Student: The target is a calcineurin-like phosphoesterase domain-containing protein from Eubacteriales: MIYCMSDLHGELDFFQEMLEQIHFSDTDHLYILGDVIDRGTGGVDILEQIMDAPNITMLLGNHEQMCLSTLGPCNEVGARDLWRYNGGATTYRELLYHRTPQQRNRILRFLSGLPDHLELTVNGQKFHLVHGCPGEDPDTRIWGRVEPDSTSPYPDTVCIVGHTPTVFLTNKTDEDYSIWHGDGIIDIDCGCGHLNVMNRHLACLRLDDMAEFYVGGTIPS

The starting minibinder is: QIYEAEIIGMDIKQLIAFVRFQGKAYQGTADSLEIEDTEEEVYLKVRAKANGKDVRAEANIEDL

Predicted starting complex, target first:
Amino acid sequence: MIYCMSDLHGELDFFQEMLEQIHFSDTDHLYILGDVIDRGTGGVDILEQIMDAPNITMLLGNHEQMCLSTLGPCNEVGARDLWRYNGGATTYRELLYHRTPQQRNRILRFLSGLPDHLELTVNGQKFHLVHGCPGEDPDTRIWGRVEPDSTSPYPDTVCIVGHTPTVFLTNKTDEDYSIWHGDGIIDIDCGCGHLNVMNRHLACLRLDDMAEFYVGGTIPS
Amino acid sequence: QIYEAEIIGMDIKQLIAFVRFQGKAYQGTADSLEIEDTEEEVYLKVRAKANGKDVRAEANIEDL
């Protein structure tokens, strides 16, 4: 079976609960659409678990890009403050104070090799996987956000995205954090990284049959 | 008039505020953002629109 999730934001316990709930095995494949790190404290632990897993593929999210811009070889001006102000302090502490330089460099090398989009076909349906928004430039793919009237730009292709919590696409109450189904676009970021939201979820979508799975918060009806 | 709201999250690069106001979630470009950065804490102070009204909100970034 082929699964998607996104925006784990350091929620290691939610991640483990989801893998148990879907009975994830070595015959399955999981795509994670980025933003594994920051905010929650378990982001580096999740990276260490997935980077050696041949059946788990990760995409680059904006939070991983900020980490690379701060700790990578170029050390861009202002990158650390941007990352700190976007919740990067937890990941910074884990990498700098709780890992050896060798462990940190291995993680940074893994992040530097991440693709920012993927395409696949499951049971005849084409999918385009991207963190933020489908588009021709990396900034759109990593930082861009879908809107309620957005449509898939690719013929016969469903785009699966994260990055923008689904409550902001529906204009419903802040208690409705379920997977959002737009016109050829599916947003699976159900607010996992919003630690101050009671009804937040980690969501998982099985592409074989479009089954939805949730952990945390109140289960969507 | 300026109403009180709660920060749910913030995109500092795009200056998008995510706020809860009167039991609903709203997103939009922040009209202003002040960052109070000390050695121990980072506070965000935001002005934005929610449901057509001017709102203000603040939070410690570690709570977001």
């Amino acid at each position: 079976m082929i699964y998607c999730m996104s925006d784990l934001h350091g929620e290691l316990d939610f991640f483990q609960e989801m893998l148990e709930q879907i009975h994830f095995s070595d015959t399955d494949h999981l795509y994670i659409l980025g933003d594994v790190i920051d905010r929650g404290t378990g982001g580096v632990d999740i990276l260490e678990q997935i980077m050696d897993a041949p059946n788990i593929t990760m995409l680059l999210g904006n939070h991983e890009q900020m980490c690379l811009s701060t700790l990578g070889p170029c050390n861009e001006v202002g990158a650390r403050d941007l990352w700190r102000y976007n919740g990067g302090a937890t990941t910074y502490r884990e990498l700098l104070y709780h890992r050896t330089p060798q462990q940190r460099n291995r993680i940074l090398r893994f992040l530097s090799g991440l693709p920012d989009h993927l395409e696949l076909t499951v049971n005849g349906q084409k999918f385009h996987l991207v963190h933020g928004c489908p588009g021709e430039d990396p900034d759109t793919r990593i930082w861009g956000r879908v809107e309620p009237d957005s449509t898939s730009p690719y013929p016969d292709t469903v785009c699966i995205v994260g990055h923008t919590p689904t409550v902001f696409l529906t204009n419903k109450t802040d208690e409705d954090y379920s997977i959002w189904h737009g016109d050829g676009i599916i947003d699976i970021d159900c607010g996992c990284g919003h630690l101050n939201v009671m009804n937040r979820h980690l969501a998982c979508l099985r592409l074989d049959d479009m089954a939805e799975f949730y952990v945390g918060g109140t289960i969507p009806s | 008039q300026i109403y009180e709201a709660e920060i749910i999250g913030m995109d500092i690069k795009q200056l998008i505020a995510f706020v809860r106001f009167q039991g609903k979630a709203y997103q939009g470009t922040a009209d202003s953002l002040e960052i109070e950065d000390t050695e121990e804490e980072v506070y965000l102070k935001v002005r934005a629109k929610a449901n057509g009204k001017d709102v203000r909100a603040e939070a410690n970034i570690e709570d977001l």

All structures and binding outcomes here are computed predictions, with no measurements behind them.

In the first trial, is there any binding penalty from p.Ile7Lys?

Tutor: Yes, a large predicted penalty. In the parent, meaning the best design so far, Ile7 on strand 1 makes a backbone hydrogen bond to target Asn196. With lysine, the binder has no reliable placement. Lysine could make the same backbone bond, so that contact doesn't explain the loss.

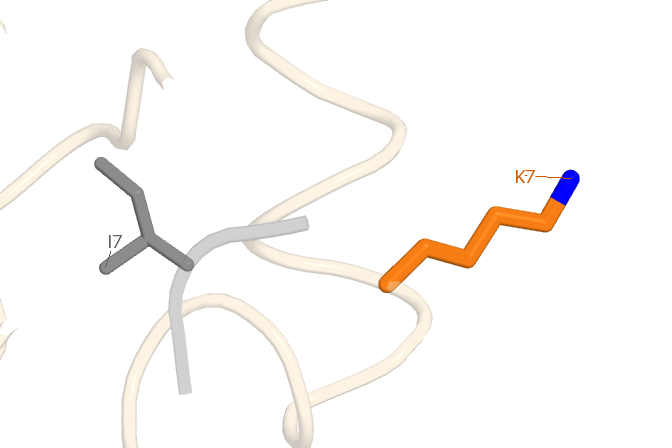
The p.Ile7Lys variant laid onto the parent's pose, with the old side chain gray, the new one orange, and no target residue (blue in the close-ups) near enough to draw. In every panel, a dashed line is a polar contact in that particular model; the text goes by what most predictions agree on, which may be fewer bonds.

Student: How does p.Lys13Leu with p.Asp63Thr alter the interaction?

Tutor: The modelled interaction is diminished, and the binder's position becomes uncertain. In the parent's loops, Lys13 forms a salt bridge with target Asp139 and rests against Trp143, while Asp63 only grazes target Asn196. Leucine cannot keep the salt bridge, a plausible cause, though the two swaps aren't separated.

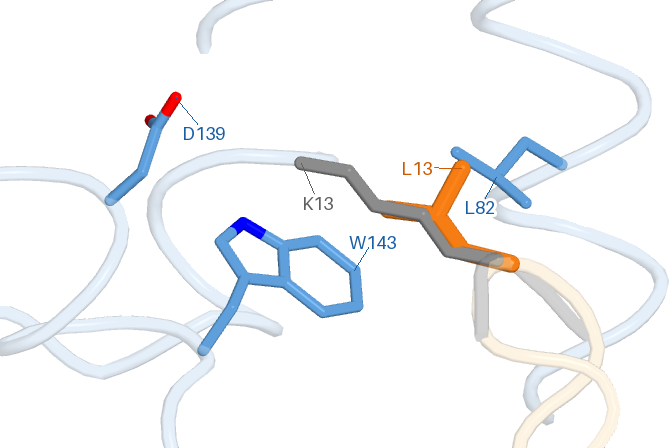
The p.Lys13Leu swap with target Leu82, Asp139 and Trp143.

Student: Is the p.Lys24Tyr variant a weaker or stronger partner?

Tutor: Much weaker, by prediction. Binder Lys24 on strand 3 only brushes target Asn171 and Lys172, yet tyrosine leaves no convincing bound arrangement. Its large ring may be hard to accommodate, but such faint contacts don't settle the reason.

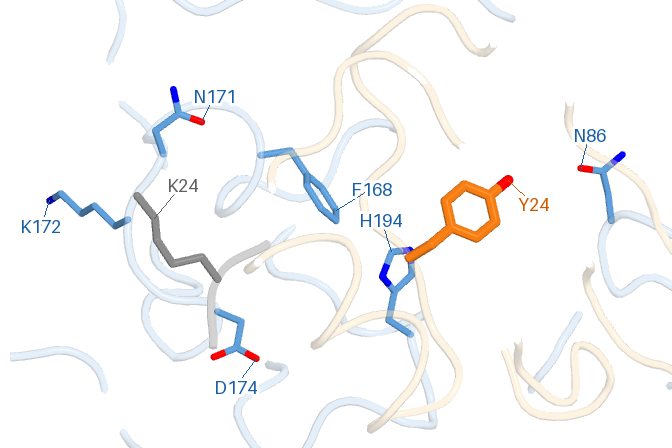
The p.Lys24Tyr variant laid onto the parent's pose, near target Asn171, Lys172 and Asp174.

Student: Any penalty from p.Lys24His?

Tutor: None is predicted, and no bonus either, so the parent stays. Histidine trades lysine's light contacts for an equally light one with target Thr173. A full positive charge therefore seems unnecessary here, and a ring smaller than tyrosine's is tolerated.

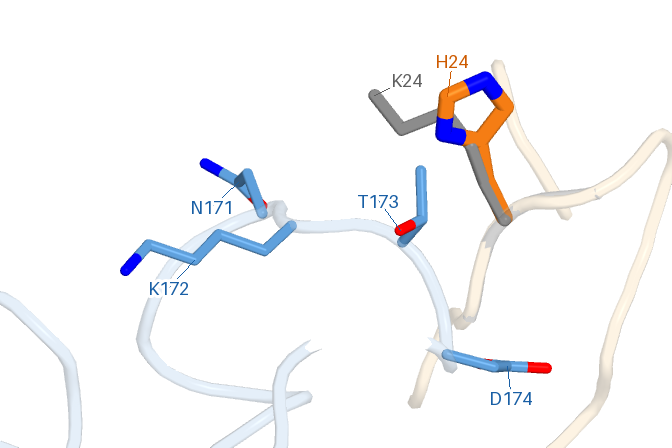
The p.Lys24His swap with target Asn171, Lys172, Thr173 and Asp174.

Student: What do p.Ile12Val and p.Lys13Arg together do to the interaction?

Tutor: They enhance it in the prediction, and this variant becomes the parent. In the binder's loop, the smaller Val12 still sits against target Leu82 and Tyr85 and keeps the backbone hydrogen bond to Asn86, though it loses isoleucine's packing against that residue. Binder Arg13 retains the contact with target Trp143 and the salt bridge to Asp139, and also reaches Leu82. Elsewhere, binder Asp11 stops packing against target Arg145. Arginine's broad, flat charged group may cover this patch better, but neither swap can be credited alone.

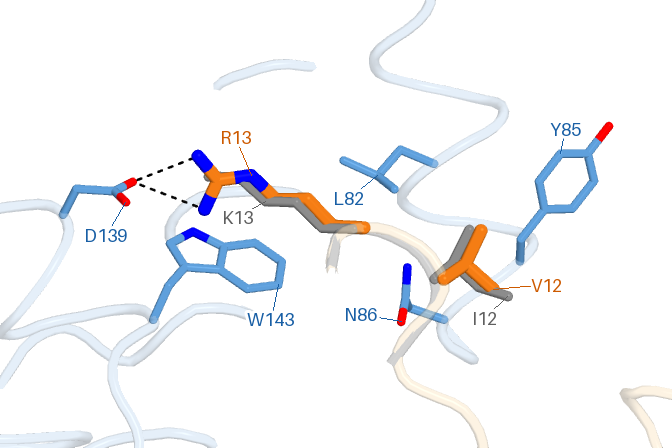
The p.Ile12Val and p.Lys13Arg swaps with target Leu82, Tyr85, Asn86, Asp139 and Trp143.

Student: Does p.Gln27Leu make a weaker or stronger partner?

Tutor: Neither, as modelled, so Gln27 stays. Both side chains lie against target Phe168 from the binder's strand 3, which suggests that touching this ring doesn't require an amide.

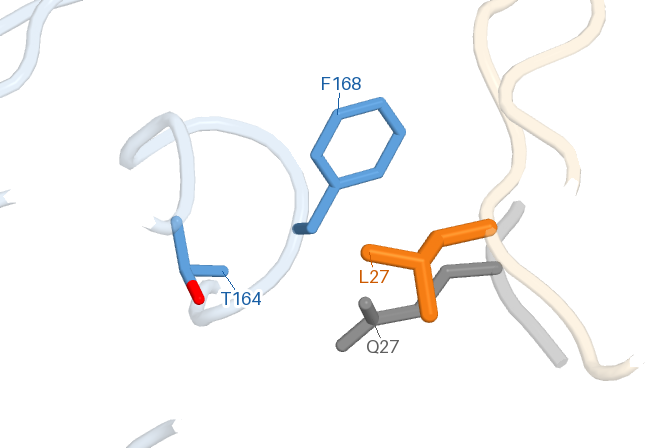
The p.Gln27Leu swap with target Thr164 and Phe168.

Student: Is there a binding cost to p.Tyr26Phe?

Tutor: No computed cost, and no gain. Binder Tyr26 on strand 3 skims target Phe168, and phenylalanine skims both Phe168 and Asn171. The hydroxyl appears to contribute little, and the parent is unchanged.

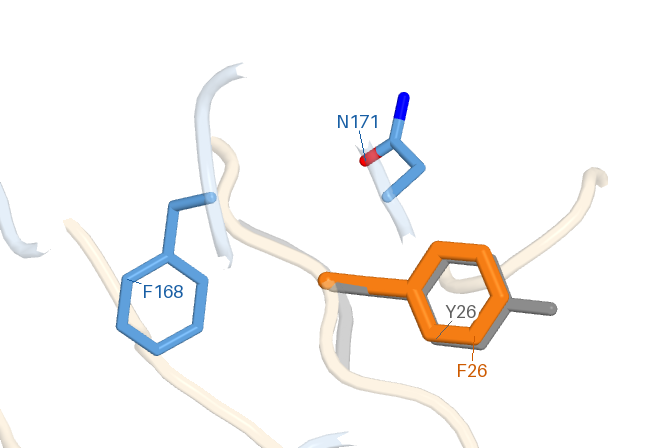
The p.Tyr26Phe swap with target Phe168 and Asn171.

Student: How does p.Glu39Arg affect the interaction?

Tutor: It leaves the predicted interaction about the same and isn't kept. This binder loop position makes no lasting contact with the target before or after, which is probably why even a charge reversal passes unnoticed.

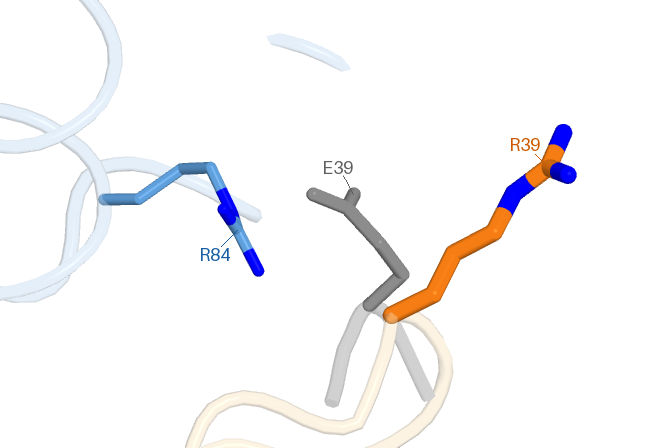
The p.Glu39Arg swap with target Arg84.

Student: Is a variant with p.Ile8Gln and p.Leu64Asp weaker or stronger?

Tutor: Weaker, the prediction says, so both are dropped. Binder Ile8 on strand 1 nestles against target Phe168 and His194. Glutamine keeps Phe168, adds Val197 and hydrogen-bonds to Tyr177, but loses His194. At the binder's tail, Leu64 grazes target Arg39, Leu195 and Asn196, whereas aspartate grazes Arg93. The new hydrogen bond may not repay the loss of nonpolar surface, though either swap could be responsible.

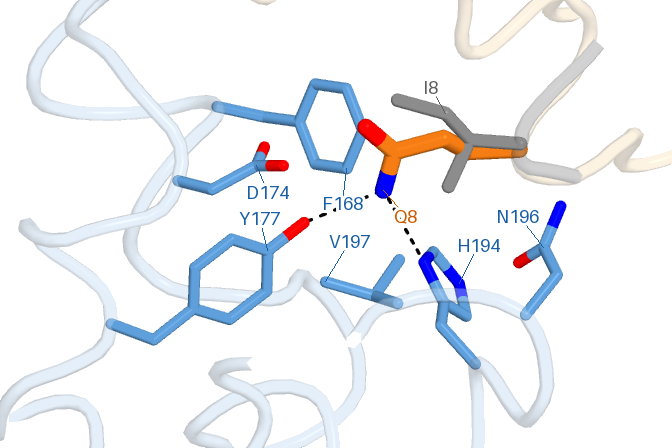
The p.Ile8Gln swap with target Phe168, Tyr177, His194 and Val197.

Student: Any penalty from p.Gly23Arg?

Tutor: Yes, a heavy one is predicted. Binder Gly23 sits in a loop, just touching target Thr173, and the arginine variant finds no dependable position. Glycine allows backbone angles that other residues adopt poorly, so a side chain may strain the loop or simply lack room.

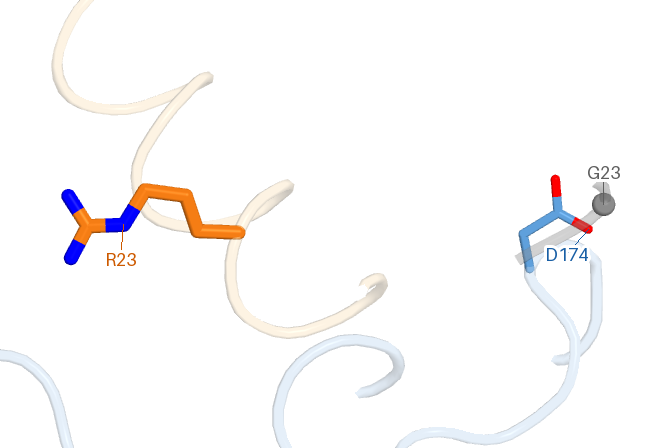
The p.Gly23Arg variant laid onto the parent's pose, near target Asp174.

Student: How do p.Met10Asn and p.Gly23Leu change the interaction?

Tutor: The computed interaction is greatly diminished, with no trustworthy placement. The parent's Met10, on strand 1, has only a glancing contact with target Asn86, as Gly23 does with target Thr173. Both a charged and a nonpolar replacement at position 23 now accompany large losses. That fits a need for glycine, although the methionine swap may contribute here.

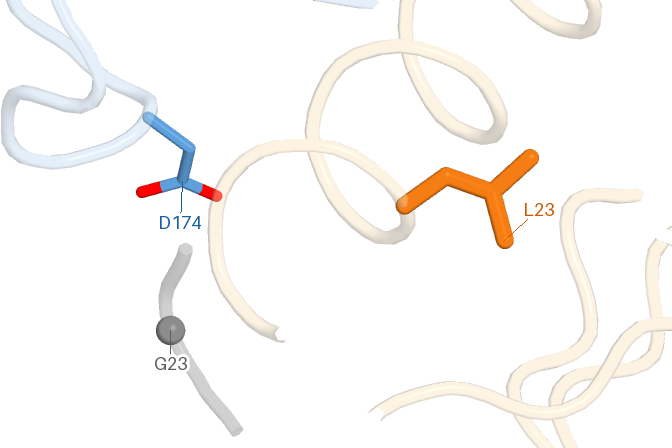
The p.Gly23Leu swap laid onto the parent's pose, near target Asp174.

Student: Is the p.Ile61Val variant a weaker or stronger partner?

Tutor: Stronger, as predicted, and it becomes the parent. Both residues lean on target Tyr85 from a binder loop. Valine is similarly branched but one carbon smaller, so it may fit the ring more comfortably. The contacts themselves show no difference that explains the gain.

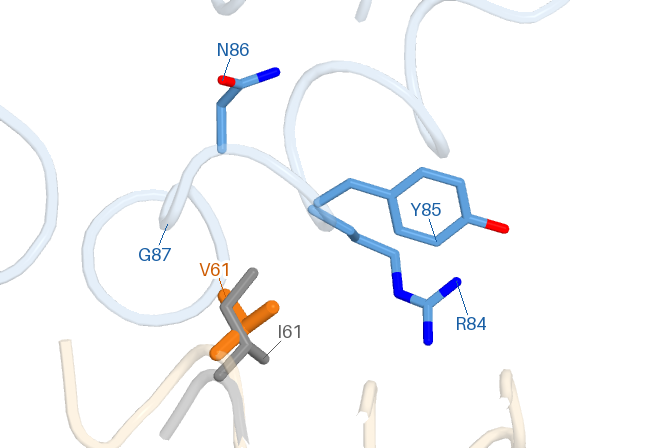
The p.Ile61Val swap with target Arg84, Tyr85, Asn86 and Gly87.

Student: Any binding penalty from p.Phe18Glu?

Tutor: None; it's a large predicted bonus, and the swap is carried forward. Binder Phe18 on strand 2 lies against target Arg145 and Phe168. Glutamate keeps the Phe168 contact, forms a salt bridge with Arg145 and hydrogen-bonds to His194. A carboxylate probably suits these polar neighbours as a phenyl ring cannot.

Other contacts shift too. Binder Arg20 moves its salt bridge from target Asp174 to Glu175. Target Arg145 gains a hydrogen bond with binder Gln27 and loses its salt bridge with binder Asp11.

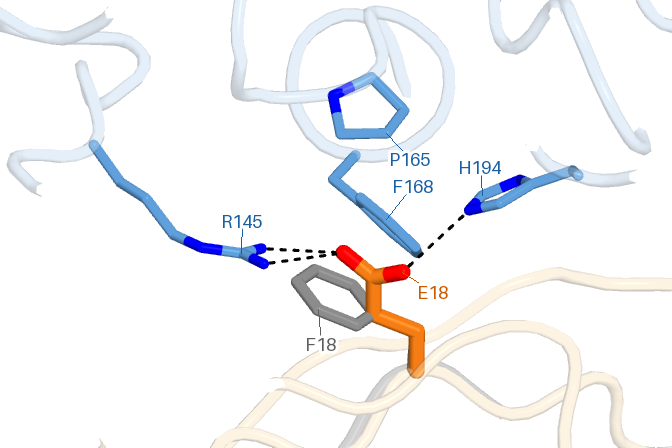
The p.Phe18Glu swap with target Arg145, Pro165, Phe168 and His194.

Student: What does p.Asp11Pro do to the interaction?

Tutor: It sharply diminishes the modelled interaction, so Asp11 stays. That strand 1 residue rests on target Trp143, while proline only brushes target Asn86 and Arg145. Binder Val12, Arg20 and Ala25 also lose their packing against target Leu82, Glu175 and Phe168, respectively, although binder Lys24 gains target Thr173. Proline restricts the backbone and lacks an amide hydrogen, so it may distort the strand and the loop that follows.

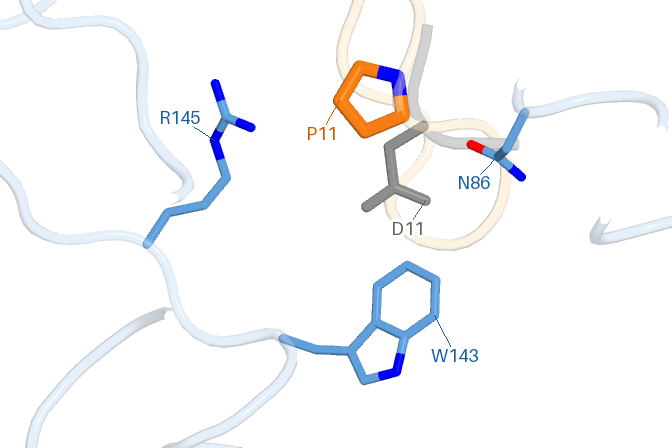
The p.Asp11Pro swap with target Asn86, Trp143 and Arg145.

Student: Do p.Arg13Asp and p.Ile16Lys make a weaker or stronger partner?

Tutor: A far weaker one is expected, with no credible bound position. The parent's Arg13 pairs with target Asp139 and touches Leu82 and Trp143, and its Ile16 on strand 2 lies along target Arg145. The swaps would put negative beside negative and positive beside positive. Repulsion is a reasonable inference, but each swap's share is unknown.

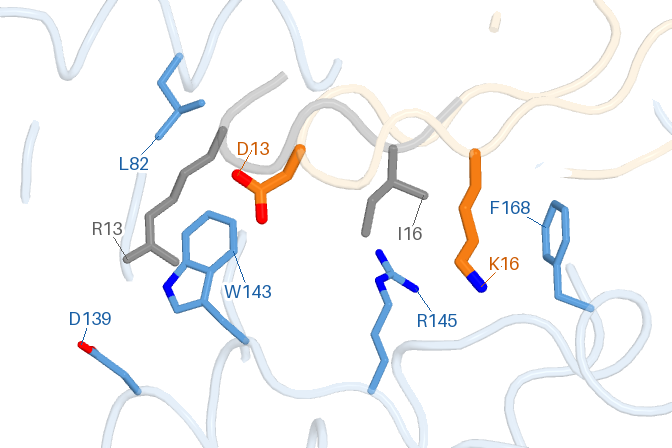
The p.Arg13Asp and p.Ile16Lys swaps with target Leu82, Asp139, Trp143, Arg145 and Phe168.

Student: Does p.Gln14Asn carry a penalty?

Tutor: None in the prediction, and no bonus, so the parent stands. Binder Gln14 reaches from its loop to target Trp143, which the shorter asparagine scarcely meets. This particular contact seems dispensable.

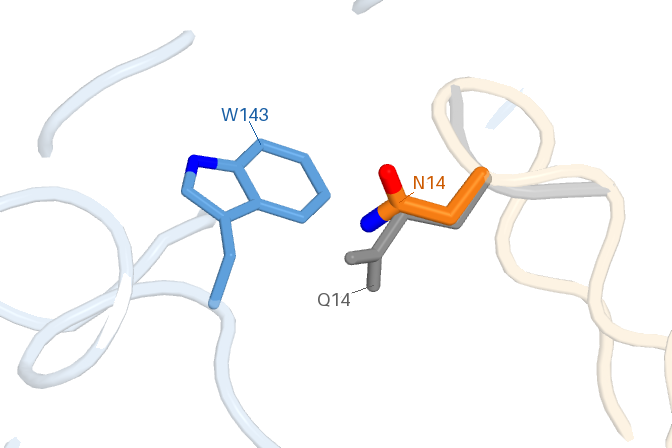
The p.Gln14Asn swap with target Trp143.

Student: How does p.Tyr26Phe with p.Gln27Ala alter the interaction?

Tutor: The computed interaction is essentially unaltered, and neither swap is kept. Binder position 26 still skims target Phe168, and Ala27 still sits against that ring. Gln27's hydrogen bond to target Arg145 disappears, as does binder Arg20's packing against target Glu175, so neither looks essential.

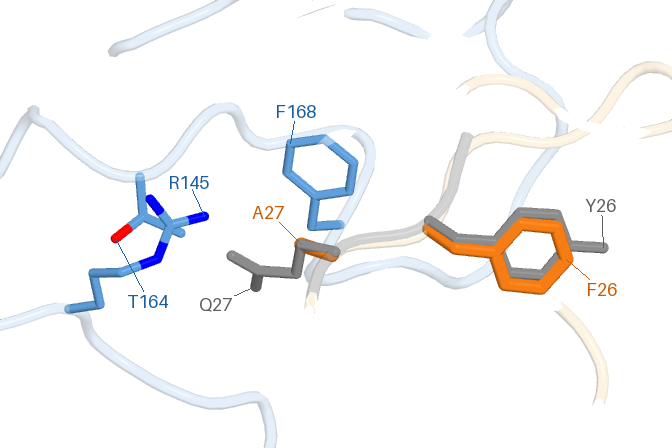
The p.Gln27Ala and p.Tyr26Phe swaps with target Arg145, Thr164 and Phe168.

Student: Which design is best overall?

Tutor: The one carrying p.Ile12Val, p.Lys13Arg, p.Phe18Glu and p.Ile61Val. It is predicted to bind far better than the start, and its interface is modelled with confidence: QIYEAEIIGMDVRQLIAEVRFQGKAYQGTADSLEIEDTEEEVYLKVRAKANGKDVRAEANVEDL

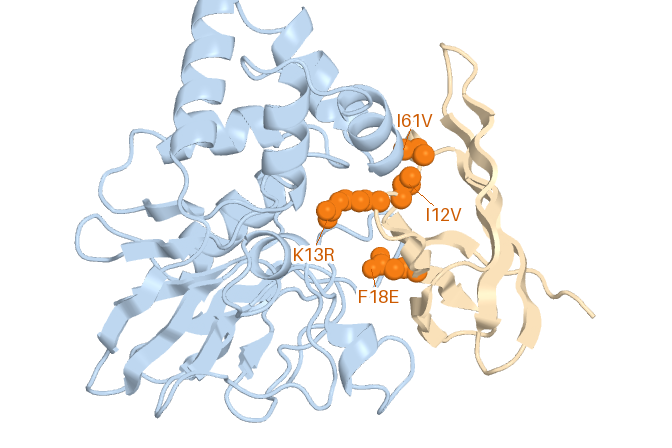
The whole final complex, with the target pale blue, the binder pale orange and the side chains that differ from the start as orange spheres.

Student: So what does this target want from a binder?

Tutor: The predictions favor matched charges beside nonpolar packing. That means glutamate at binder position 18, facing target Arg145 and His194, and a long positive side chain at 13, facing target Asp139 and Trp143. They favor compact valines at binder positions 12 and 61 against target Tyr85, though Val12 is tested only alongside Arg13. Binder Ile35, Asp37 and Val42 also surround that tyrosine, but are never varied.

Judging from paired swaps, they also favor keeping binder Ile8 against target His194 and binder Ile16 against target Arg145. Binder positions 14, 26, 27 and 39 tolerate the replacements tried. The changes to avoid in the binder are lysine at 7, proline at 11, tyrosine at 24, replacing Gly23 and, probably, placing like charges opposite target Asp139 or Arg145.